# Reading an antibody interface one swap at a time: the CHAP domain-containing protein from *Clostridium botulinum*

Target sequence: MNKRRGLIQYRNGENEKPKVDDLLVFTDTEFGHVVIVTEVGDDYIEVIQQNMGSSSRDKFTLKYKNKKYFIGGKRSPAGWLRKANYN

Starting antibody, heavy chain (HC) and light chain (LC): VH: EVQLVESGGVLVKPGGSLKLSCAASGFSIITFPMSWVRQTPEKRLEWVATIRPFDDKSYYTDDVKGRFTVSRDNARNNLFLQMSHLRSEDTGIYYCSRGEIKGIFRFWGRGTTLTVSS VL: DIQMTQSPTSLSVSVGETVTITCRISENIYNNLAWYQQKEGKSPQLLVYAASNLADGVPSRFSGSGSGTQYSLKINSLQSEDFGNYYCQHYKSSPLTFGGGTKVEIK

Backbone model:
Amino acid sequence: MNKRRGLIQYRNGENEKPKVDDLLVFTDTEFGHVVIVTEVGDDYIEVIQQNMGSSSRDKFTLKYKNKKYFIGGKRSPAGWLRKANYN
Amino acid sequence: EVQLVESGGVLVKPGGSLKLSCAASGFSIITFPMSWVRQTPEKRLEWVATIRPFDDKSYYTDDVKGRFTVSRDNARNNLFLQMSHLRSEDTGIYYCSRGEIKGIFRFWGRGTTLTVSS
Amino acid sequence: DIQMTQSPTSLSVSVGETVTITCRISENIYNNLAWYQQKEGKSPQLLVYAASNLADGVPSRFSGSGSGTQYSLKINSLQSEDFGNYYCQHYKSSPLTFGGGTKVEIK
């Protein structure tokens, strides 16, 4: 059986730093919204989202305190999803 | 390429139970809102249920609350609709759909037909 | 629930005619409106979202308009491949609801 693990969930405000290619997930809306991390800076995250065949970029704050990482700004994600290491 | 393939639709007697499946490919189903939409024999379209990404919170049209459950198997990339206490009004074609913005149904499967009849 | 009243229920038209389908809604949905086309024997396909944005691959003879509680889909110079059923749908909040449909058929 070819085992392809799904995505590992990390909550916003925990000790795992977001990485490029992580999927930020927003649950502040009823059906949710997902964007792709394209850049991780010292105090910011850039993302790209693709809606209805078009792309747009956005930027969020990244804070590190008490050994925890917080993405915020105009919206706060619930967390992010990362492709699991497999094999 | 996004593909959605529904299965499991059959003839069922009123009061019966049935589980529909939707095999998704070209994307991971945990990353998008996934929905079931049905079409009655009269050609009306009715939203049935949606499961959202990440926390799996689910939402249902009032007619099916307490009877239907949407779920997914992320490892196999399958969406499910577990149905119980089926009524003749549940008869129709059941489509699996991947949402985009909010509740827009951009990608649709080919549908699977459920008939609830004596 | 947000009620959606779609009119007309059916249209009998010729190729080349202009068609307008109207969707009236029981409350302001703030342009959270989509239009779908369903050809005979096929699944629905998205035509318009956000009241006026054409989905990818949709011909420019289709247009959406409106605001508030009333929205319209217009087909300029209808083509033979445009016959079928058309549905409006709101996505302001759950429950998501569709209009009753408009059958566009050849005269």
């Amino acid at each position: 059986m070819n085992k392809r693990r799904g995505l590992i969930q990390y909550r916003n405000g925990e000790n795992e730093k977001p990485k490029v290619d992580d999927l930020l997930v927003f649950t502040d809306t009823e059906f949710g919204h997902v964007v792709i991390v394209t850049e991780v800076g010292d105090d910011y995250i850039e993302v790209i989202q693709q809606n209805m065949g078009s792309s747009s970029r956005d930027k969020f704050t990244l804070k590190y305190k008490n050994k925890k990482y917080f993405i915020g700004g105009k919206r706060s994600p619930a967390g992010w999803l990362r492709k699991a290491n497999y094999n | 390429e996004v593909q959605l393939v529904e299965s499991g639709g059959v003839l069922v007697k009123p009061g019966g139970s049935l589980k529909l499946s939707c095999a998704a490919s070209g994307f991971s189903i945990i990353t998008f809102p996934m929905s079931w939409v049905r079409q009655t024999p009269e050609k009306r379209l009715e939203w049935v249920a949606t499961i959202r990404p990440f926390d799996d919170k689910s939402y249902y049209t009032d007619d099916v609350k307490g009877r239907f459950t949407v779920s997914r198997d992320n490892a196999r990339n399958n969406l499910f609709l577990q149905m119980s206490h089926l009524r003749s009004e549940d008869t129709g074609i059941y489509y699996c759909s991947r949402g985009e913005i909010k509740g827009i149904f951009r990608f649709w499967g080919r549908g699977t037909t459920l008939t609830v009849s004596s | 629930d947000i009620q959606m009243t779609q009119s007309p229920t059916s249209l009998s038209v010729s190729v080349g005619e202009t068609v307008t389908i109207t969707c009236r809604i029981s409350e302001n949905i703030y342009n959270n409106l989509a239009w779908y086309q369903q050809k005979e024997g096929k699944s629905p396909q998205l035509l318009v979202y956000a009241a006026s944005n054409l989905a990818d691959g949709v011909p420019s003879r289709f247009s959406g308009s409106g605001s508030g509680t009333q929205y319209s889909l217009k087909i300029n110079s209808l083509q033979s491949e445009d016959f079928g059923n058309y549905y409006c749908q709101h996505y302001k909040s759950s429950p998501l609801t569709f209009g009753g449909g408009t059958k566009v058929e050849i005269k």

Every structure and binding outcome below is a computed prediction; nothing here has been measured. Residues are numbered sequentially along each chain, not by an antibody numbering scheme.

## The tips of CDR-H2 and CDR-H3

The first design makes two HC swaps at once, P53V in CDR-H2 and I101K in CDR-H3. In the starting antibody, HC Pro53 sits against the target's Val25 and Val34, while HC Ile101 rests on the target's Asn51. Could you tell me whether P53V plus I101K improves the affinity of this binder for the target?

Yes, predicted affinity improves, and this design becomes the reference. HC Val53 now pairs backbone to backbone with the target's Phe31 and nestles against Gly32 and His33. HC Lys101 makes only slight contact with the target's Gln49 and Asn51. A likely contributor is the new backbone pairing, since proline's ring restricts such bonds and valine does not. The swaps arrive together, though, so neither can claim the gain.

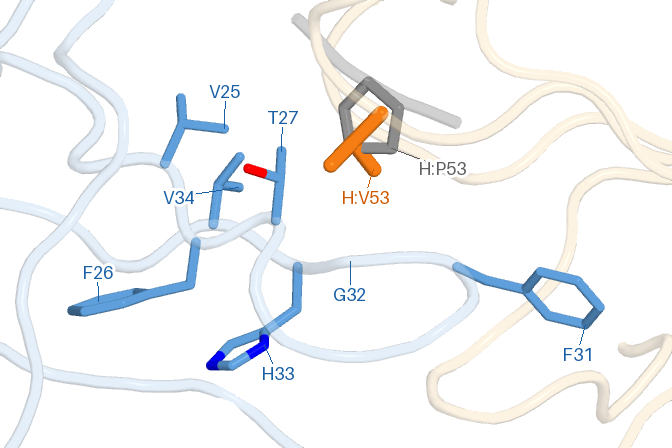
Close-up of HC P53V, with the old side chain in gray, the new one in orange and the target's residues in blue, including Val25, Phe31, Gly32, His33 and Val34. Each close-up shows one of several predicted models, with close polar atoms joined by dashes; the text counts only contacts that most of the models share.

Next comes HC G103V, further along CDR-H3. Glycine has no side chain to offer, and HC Gly103 only grazes the target's Phe31. Is the G103V variant a weaker or stronger partner for the target?

Apparently neither: predicted binding is about the same, and the reference stays. HC Val103 does reach the target's Met52, a sensible match of two nonpolar side chains. But HC Glu100 gives up its own contact with Met52, and HC Lys101 ends up near the target's Arg75, where like charges repel. Gains and losses may simply cancel.

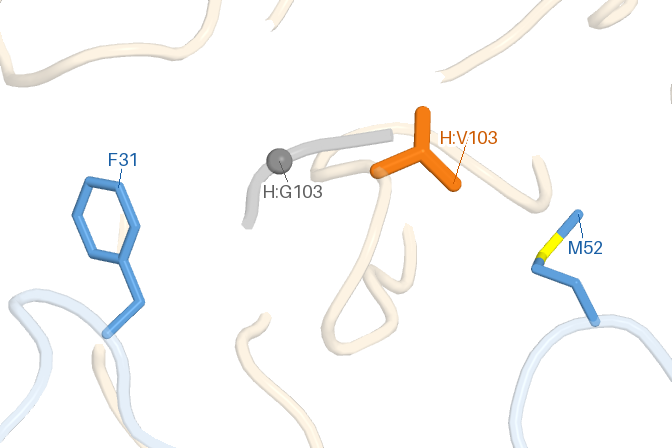
Close-up of HC G103V beside the target's Phe31 and Met52.

## The greasy corner under CDR-H1, and its neighbors

HC Ile30 lies in CDR-H1, where it touches the target's Leu7, Gln9 and Leu81. The swap is I30Y, which puts a large aromatic ring with a polar hydroxyl in place of a compact aliphatic chain. In what direction, if any, would I30Y move binding to the target?

Downward, according to the prediction, so the reference is unchanged. HC Tyr30 keeps Leu7 but loses Gln9 and Leu81, and the neighboring HC Thr31 lets go of the target's Leu23. The ring is probably too bulky to settle into this spot as isoleucine does.

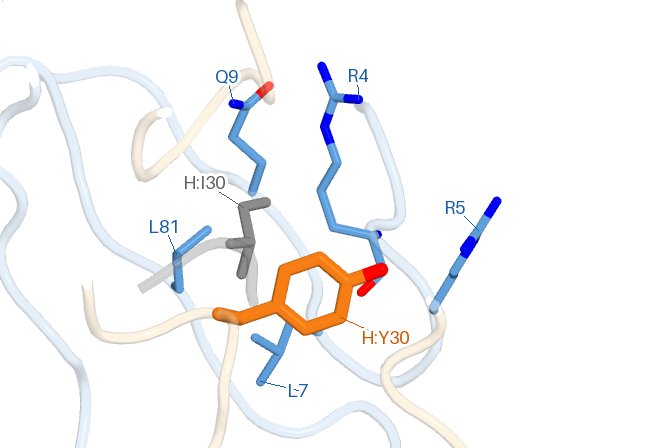
Close-up of HC I30Y near the target's Leu7, Gln9 and Leu81.

The following design pairs HC T50Y, in CDR-H2, with LC S94G, in CDR-L3. HC Thr50 lies against the target's Phe31. LC Ser94 holds the target's Glu30 with two hydrogen bonds, one from its backbone and one from its side chain. Does combining T50Y with S94G improve binding to the target?

No, the pair is predicted to make binding worse, and the reference stays in place. HC Tyr50 still meets Phe31. LC Gly94 keeps the backbone bond to Glu30 but, having no side chain, cannot keep the other. That lost polar contact may be part of the cost, yet HC Thr31 and HC Tyr59 also lose contacts, and the design cannot separate the two swaps.

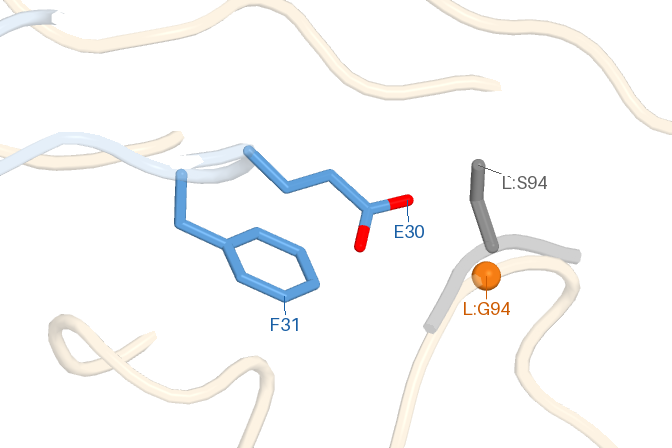
Close-up of LC S94G facing the target's Glu30 and Phe31.

Back in CDR-H2, HC Phe54 covers a broad patch of the target: Gln9, Val25, Thr27, Ala78, Gly79 and Leu81. Its backbone also hydrogen-bonds to Gln9. The swap is F54N, which exchanges a big aromatic ring for a small polar amide. Say whether F54N raises binding.

It does, by prediction, and F54N joins the reference. HC Asn54 gives up much of the patch but still touches Val25 and keeps the backbone bond to Gln9. Its side chain adds a second hydrogen bond to that same glutamine. Matching one polar amide with another plausibly repays the lost surface.

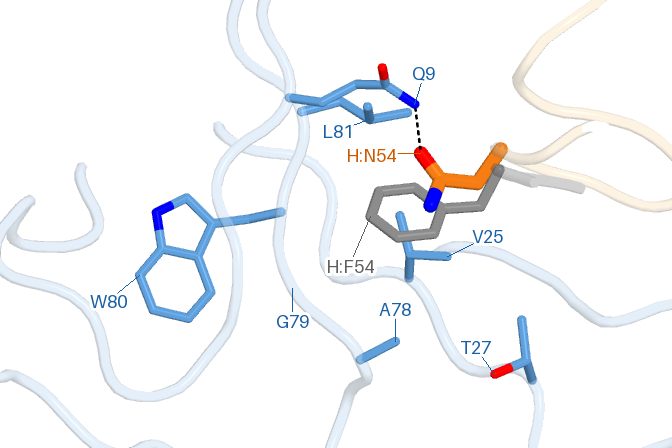
Close-up of HC F54N over the target's Gln9, Val25, Thr27 and Leu81.

## Around Met52 and His33

LC Tyr49 belongs to the light-chain framework. Its ring lies on the target's Met52, and its side chain hydrogen-bonds to that residue's backbone. The swap Y49F removes the hydroxyl and leaves the ring. I'd be glad to know whether Y49F improves the affinity of this binder for the target.

No, predicted affinity is steady, and the reference carries on as it was. LC Phe49 still covers Met52, without the hydrogen bond. The ring's nonpolar contact seems to matter more here than the hydroxyl does.

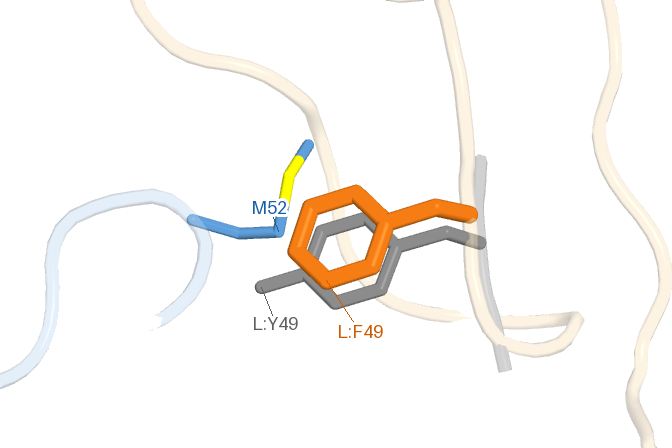
Close-up of LC Y49F against the target's Met52.

In the current reference, HC Lys101 in CDR-H3 leans on the target's His33. The swap K101R keeps the positive charge but changes the shape of the group carrying it. Is the K101R variant a weaker or stronger partner for the target?

Neither, it appears: predicted binding is about level, and the reference keeps its lysine. HC Arg101 makes the same contact with His33. Two long, positively charged side chains look interchangeable at this position.

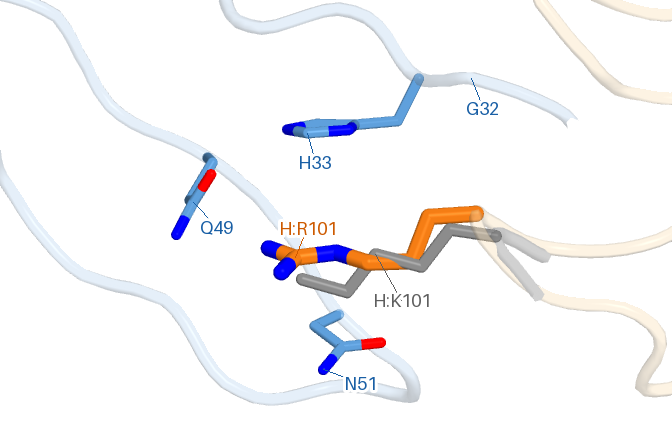
Close-up of HC K101R near the target's His33, Gln49 and Asn51.

## CDR-H1 in combination

The next design joins two HC swaps, I30T in CDR-H1 and R106M in CDR-H3. HC Ile30 touches the target's Leu81 in this comparison, and HC Arg106 lies along the target's Met52. In what direction, if any, would I30T with R106M move binding?

Sharply downward, in the prediction, so the reference stands. The model can't place the variant reliably, which leaves no new contacts to interpret. Threonine is smaller and more polar than isoleucine, a plausible handicap beside Leu81, but the fall belongs to the pair.

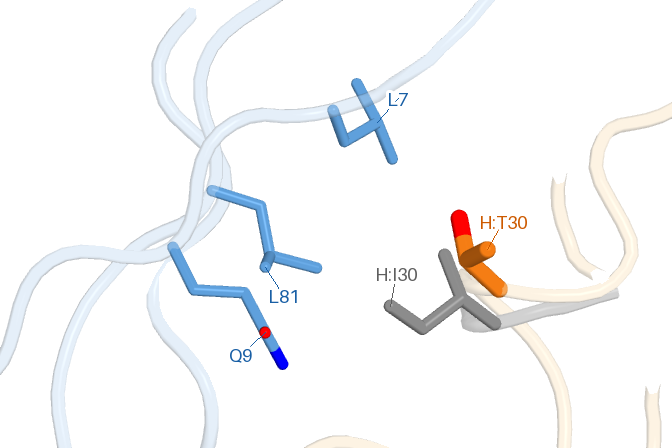
Close-up of HC I30T near the target's Leu7, Gln9 and Leu81, with the variant laid onto the earlier design's pose.

Now two HC residues that share a target partner change together: P33S in CDR-H1 and T50Y in CDR-H2. Both HC Pro33 and HC Thr50 rest on the target's Phe31. Does the P33S and T50Y double swap improve binding to the target?

No, it is predicted to make binding far worse, and the reference doesn't move. HC Ser33 and HC Tyr50 both still touch Phe31, and the tyrosine reaches Glu30 too. Meanwhile HC Tyr59 loses its hydrogen bond to the Glu30 backbone and its contact with Phe31. The added bulk of Tyr50 may crowd its neighbor, though the effect of P33S can't be separated out.

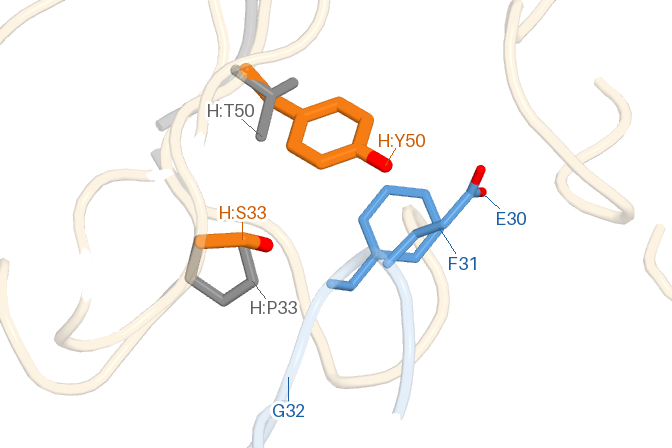
Close-up of HC P33S and T50Y around the target's Glu30, Phe31 and Gly32.

I30T returns in a new pairing, this time with K101Y, both on the HC. HC Ile30 again touches the target's Leu81, and HC Lys101 sits on His33. Say whether I30T with K101Y raises binding.

It doesn't; the prediction lowers it by a large margin, and the reference is kept. Once more there is no trustworthy placement, so the contacts can't explain the drop. K101Y removes a positive charge that K101R preserves, but with I30T also present, the blame can't be assigned.

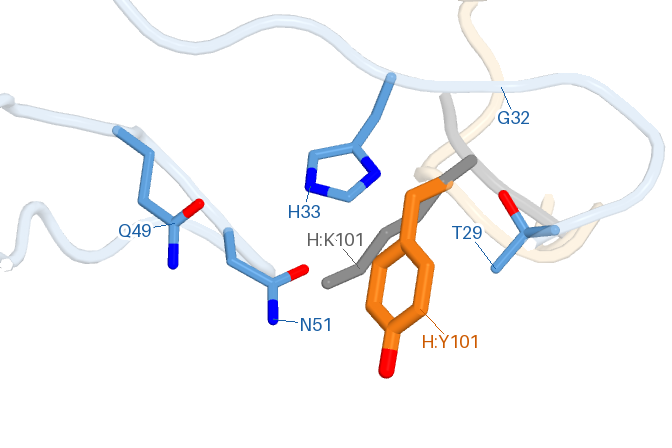
Close-up of HC K101Y near the target's His33, Gln49 and Asn51.

## The start of CDR-H1 and the light chain

HC S28H, in CDR-H1, comes together with LC S93G, in CDR-L3. Both serines are marginal: HC Ser28 grazes the target's Leu7, and LC Ser93 grazes Glu30. Can you tell me whether S28H plus S93G improves the affinity of this binder?

Yes, predicted affinity improves, and both swaps enter the reference. HC His28 now lies firmly against Leu7, while LC Gly93 touches Glu30 as lightly as the serine did. The larger ring of histidine offers more surface to Leu7, which makes it the likelier source of the gain, but the two swaps are not tested apart.

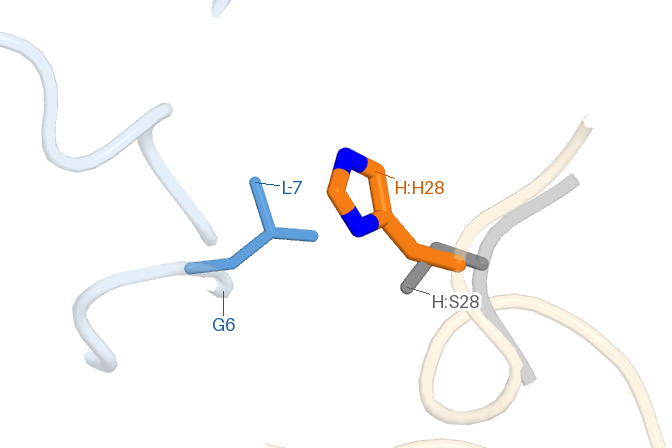
Close-up of HC S28H beside the target's Gly6 and Leu7.

With the reference changed, LC Y49F gets a second look. LC Tyr49 still covers the target's Met52 and hydrogen-bonds to its backbone. Is the Y49F variant a weaker or stronger partner in this new setting?

Neither, as far as the prediction shows, and the reference retains its tyrosine. LC Phe49 keeps the Met52 contact and loses the hydrogen bond, as before. HC His28 also picks up a hydrogen bond to the backbone of the target's Arg5, with no visible benefit overall. An aromatic ring again appears to be enough at LC 49.

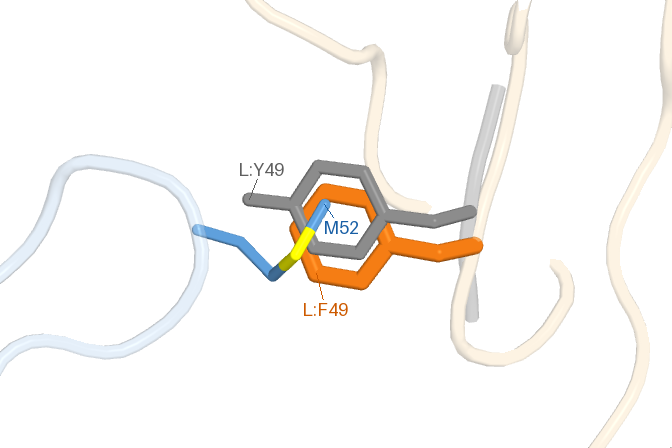
Close-up of LC Y49F against the target's Met52 in the updated reference.

The same light-chain position then changes alongside CDR-H2, in HC Y59N with LC Y49R. HC Tyr59 hydrogen-bonds to the backbone of the target's Glu30 and lies against Glu30 and Phe31. LC Tyr49 has its usual hold on Met52. In what direction, if any, would Y59N and Y49R together move binding?

Downward, the prediction says, leaving the reference as it is. HC Asn59 bonds to Glu30 but no longer touches Phe31. LC Arg49 keeps both kinds of contact with Met52. Losing an aromatic ring beside Phe31 is a reasonable suspect, though not a proven one, because both positions change.

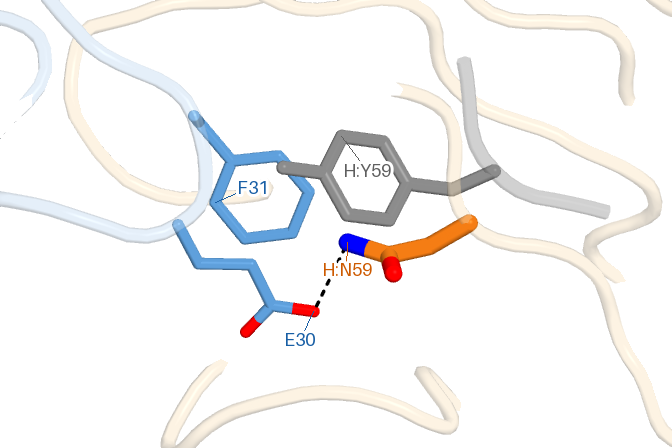
Close-up of HC Y59N beside the target's Glu30 and Phe31.

## Fine fitting in CDR-H2 and CDR-H1

HC Val53 pairs backbone to backbone with the target's Phe31 and touches Gly32 and His33. The swap V53L lengthens the side chain by one carbon and keeps it nonpolar. Does V53L improve binding to the target?

No, it is predicted to make binding worse, so valine remains in the reference. HC Leu53 keeps every one of those contacts and adds the target's Val34, while HC Thr31 loses its own hold on Val34. The contacts alone don't account for the drop; the extra length may fit less comfortably.

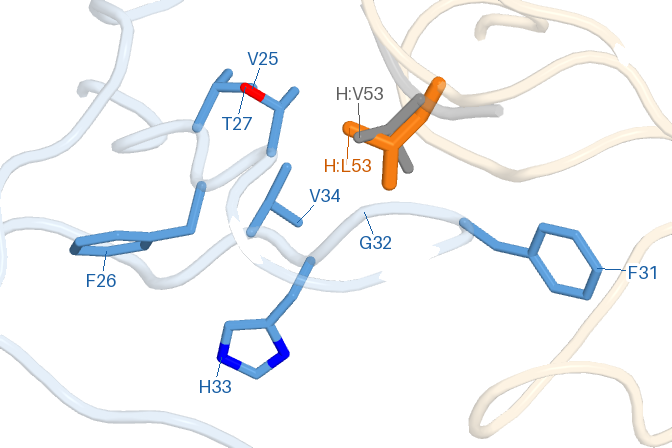
Close-up of HC V53L near the target's Phe31, Gly32, His33 and Val34.

At HC 30, the swap is now I30L, which moves a branch along an aliphatic chain of the same size. HC Ile30 touches the target's Leu7, Gln9 and Leu81. Say whether I30L raises binding.

It does, by prediction, and leucine enters the reference. HC Leu30 touches the same three residues. Nearby, the framework residue HC Asn74 gains contact with the target's Gly6 and a hydrogen bond to the backbone of Leu7. Leucine keeps the greasy match, and those neighboring contacts may supply the improvement.

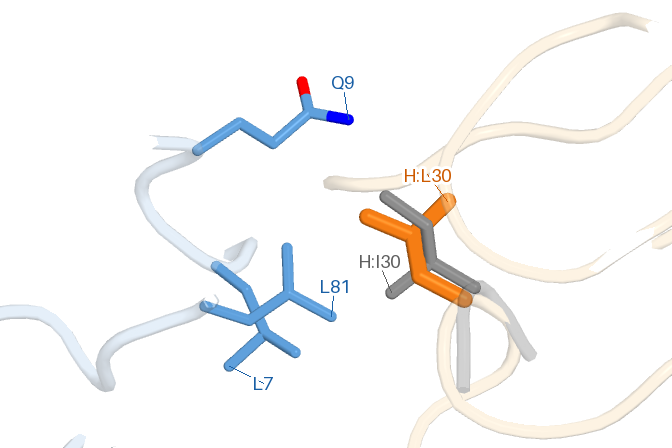
Close-up of HC I30L over the target's Leu7, Gln9 and Leu81.

## CDR-L3, the base of CDR-H3 and the center

LC Gly93 in CDR-L3 only skims the target's Glu30. The swap G93Y gives it a large aromatic side chain. Would G93Y improve the affinity of this binder for the target?

No, predicted affinity is steady, and glycine stays in the reference. LC Tyr93 skims Glu30 just as lightly. A big side chain that finds no new partner has little to add, and this position seems to lie at the edge of the interface.

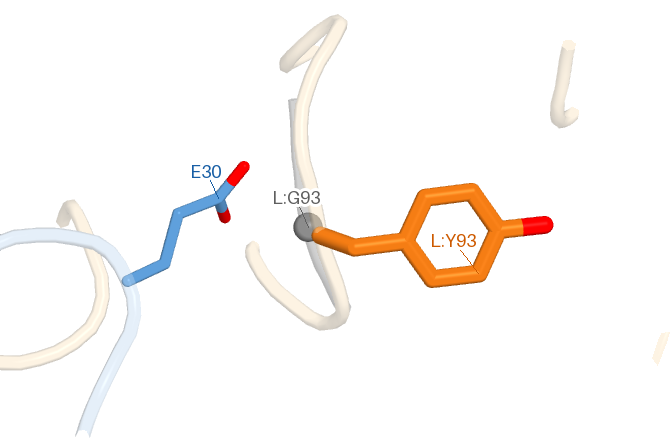
Close-up of LC G93Y near the target's Glu30.

The next design combines HC R106Y, at the base of CDR-H3, with LC S94T in CDR-L3. HC Arg106 lies against the target's Met52, and LC Ser94 makes its two hydrogen bonds to Glu30. Is the variant with R106Y and S94T a weaker or stronger partner?

Far weaker, it appears from the prediction, and the reference holds. HC Tyr106 keeps Met52 and even adds a hydrogen bond to its backbone. LC Thr94, however, loses both bonds to Glu30 and touches Phe31 instead. The whole binder also shifts on the target, weakening several CDR-H1 contacts. The lost Glu30 bonds are a plausible cause, but the two swaps remain entangled.

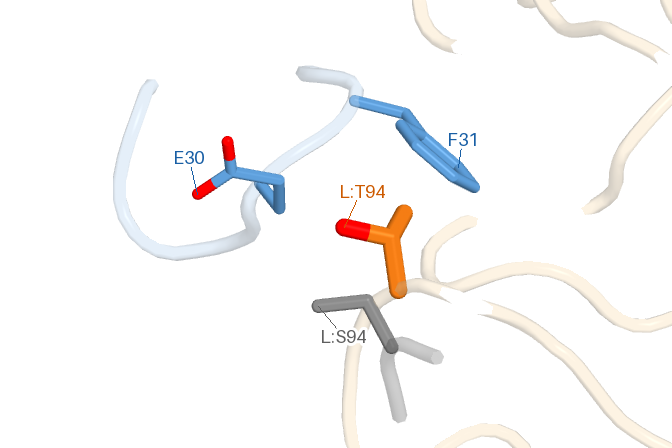
Close-up of LC S94T facing the target's Glu30 and Phe31.

Finally, HC Pro33 in CDR-H1 changes alone. It rests on the target's Phe31, and the swap P33H replaces its compact nonpolar ring with a larger polar one. In what direction, if any, would P33H move binding?

Steeply downward, in the prediction, so the reference keeps its proline. The variant has no dependable placement, so its contacts can't be read. Histidine's size and polarity probably suit the space beside Phe31 poorly.

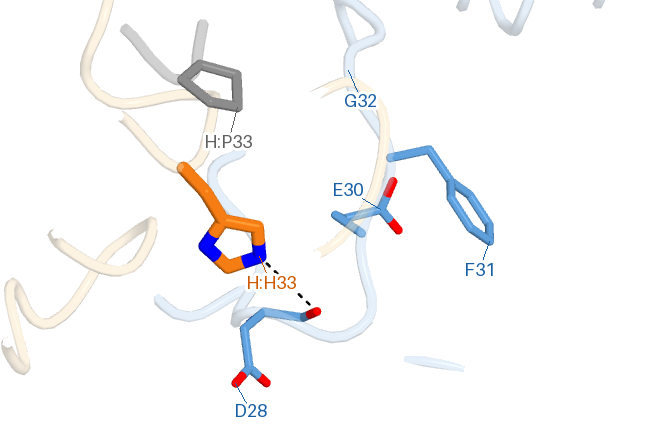
Close-up of HC P33H near the target's Glu30, Phe31 and Gly32.

## The design that remains

The best design overall is the reference after I30L. It carries S28H, I30L, P53V, F54N and I101K in the HC and S93G in the LC, and it is predicted to bind far better than the starting antibody.

Final design: VH: EVQLVESGGVLVKPGGSLKLSCAASGFHILTFPMSWVRQTPEKRLEWVATIRVNDDKSYYTDDVKGRFTVSRDNARNNLFLQMSHLRSEDTGIYYCSRGEKKGIFRFWGRGTTLTVSS VL: DIQMTQSPTSLSVSVGETVTITCRISENIYNNLAWYQQKEGKSPQLLVYAASNLADGVPSRFSGSGSGTQYSLKINSLQSEDFGNYYCQHYKGSPLTFGGGTKVEIK

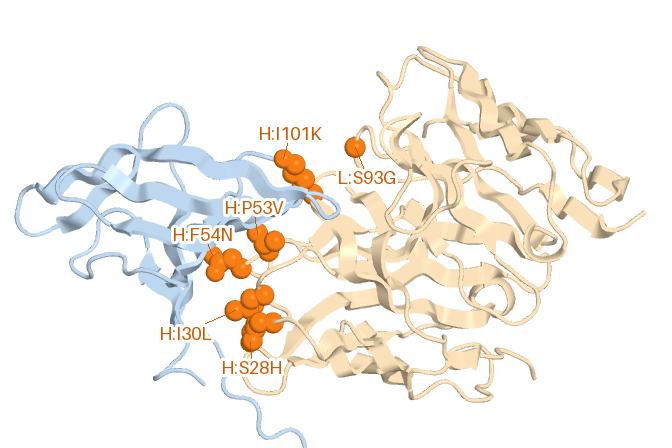
The whole final complex, with the target in pale blue, the binder in pale orange and the side chains that differ from the start as orange spheres.

## What this target wants from a binder

The predictions favor a compact aliphatic side chain at HC 30, over the target's Leu7, Gln9 and Leu81. Leucine does best, isoleucine is serviceable and tyrosine is worse; threonine appears only in designs that fail badly with a partner swap. Nearby, histidine at HC 28 looks helpful against Leu7, though it was tested only with S93G.

The target's Phe31 is the center of the site. Proline at HC 33 is best left alone, and threonine at HC 50 seems safer than tyrosine, which appears only in losing pairs. Valine at HC 53 is favored over leucine, and its advantage over proline is likely but was tested only alongside I101K. At HC 54, a small amide that can bond to Gln9 beats a large aromatic ring.

Around Glu30, the predictions favor keeping serine at LC 94 and tyrosine at HC 59, with the caution that both were changed only in combinations. LC 93 matters little: even tyrosine leaves binding level.

Met52 wants a nonpolar surface against it, and either tyrosine or phenylalanine at LC 49 provides one. Arginine at HC 106 is the cautious choice, since both of its replacements sit in failing pairs. Near His33, lysine and arginine serve equally at HC 101. Above all, avoid bulk or polarity where CDR-H1 meets the greasy patches, and don't count on an extra contact to mean better binding.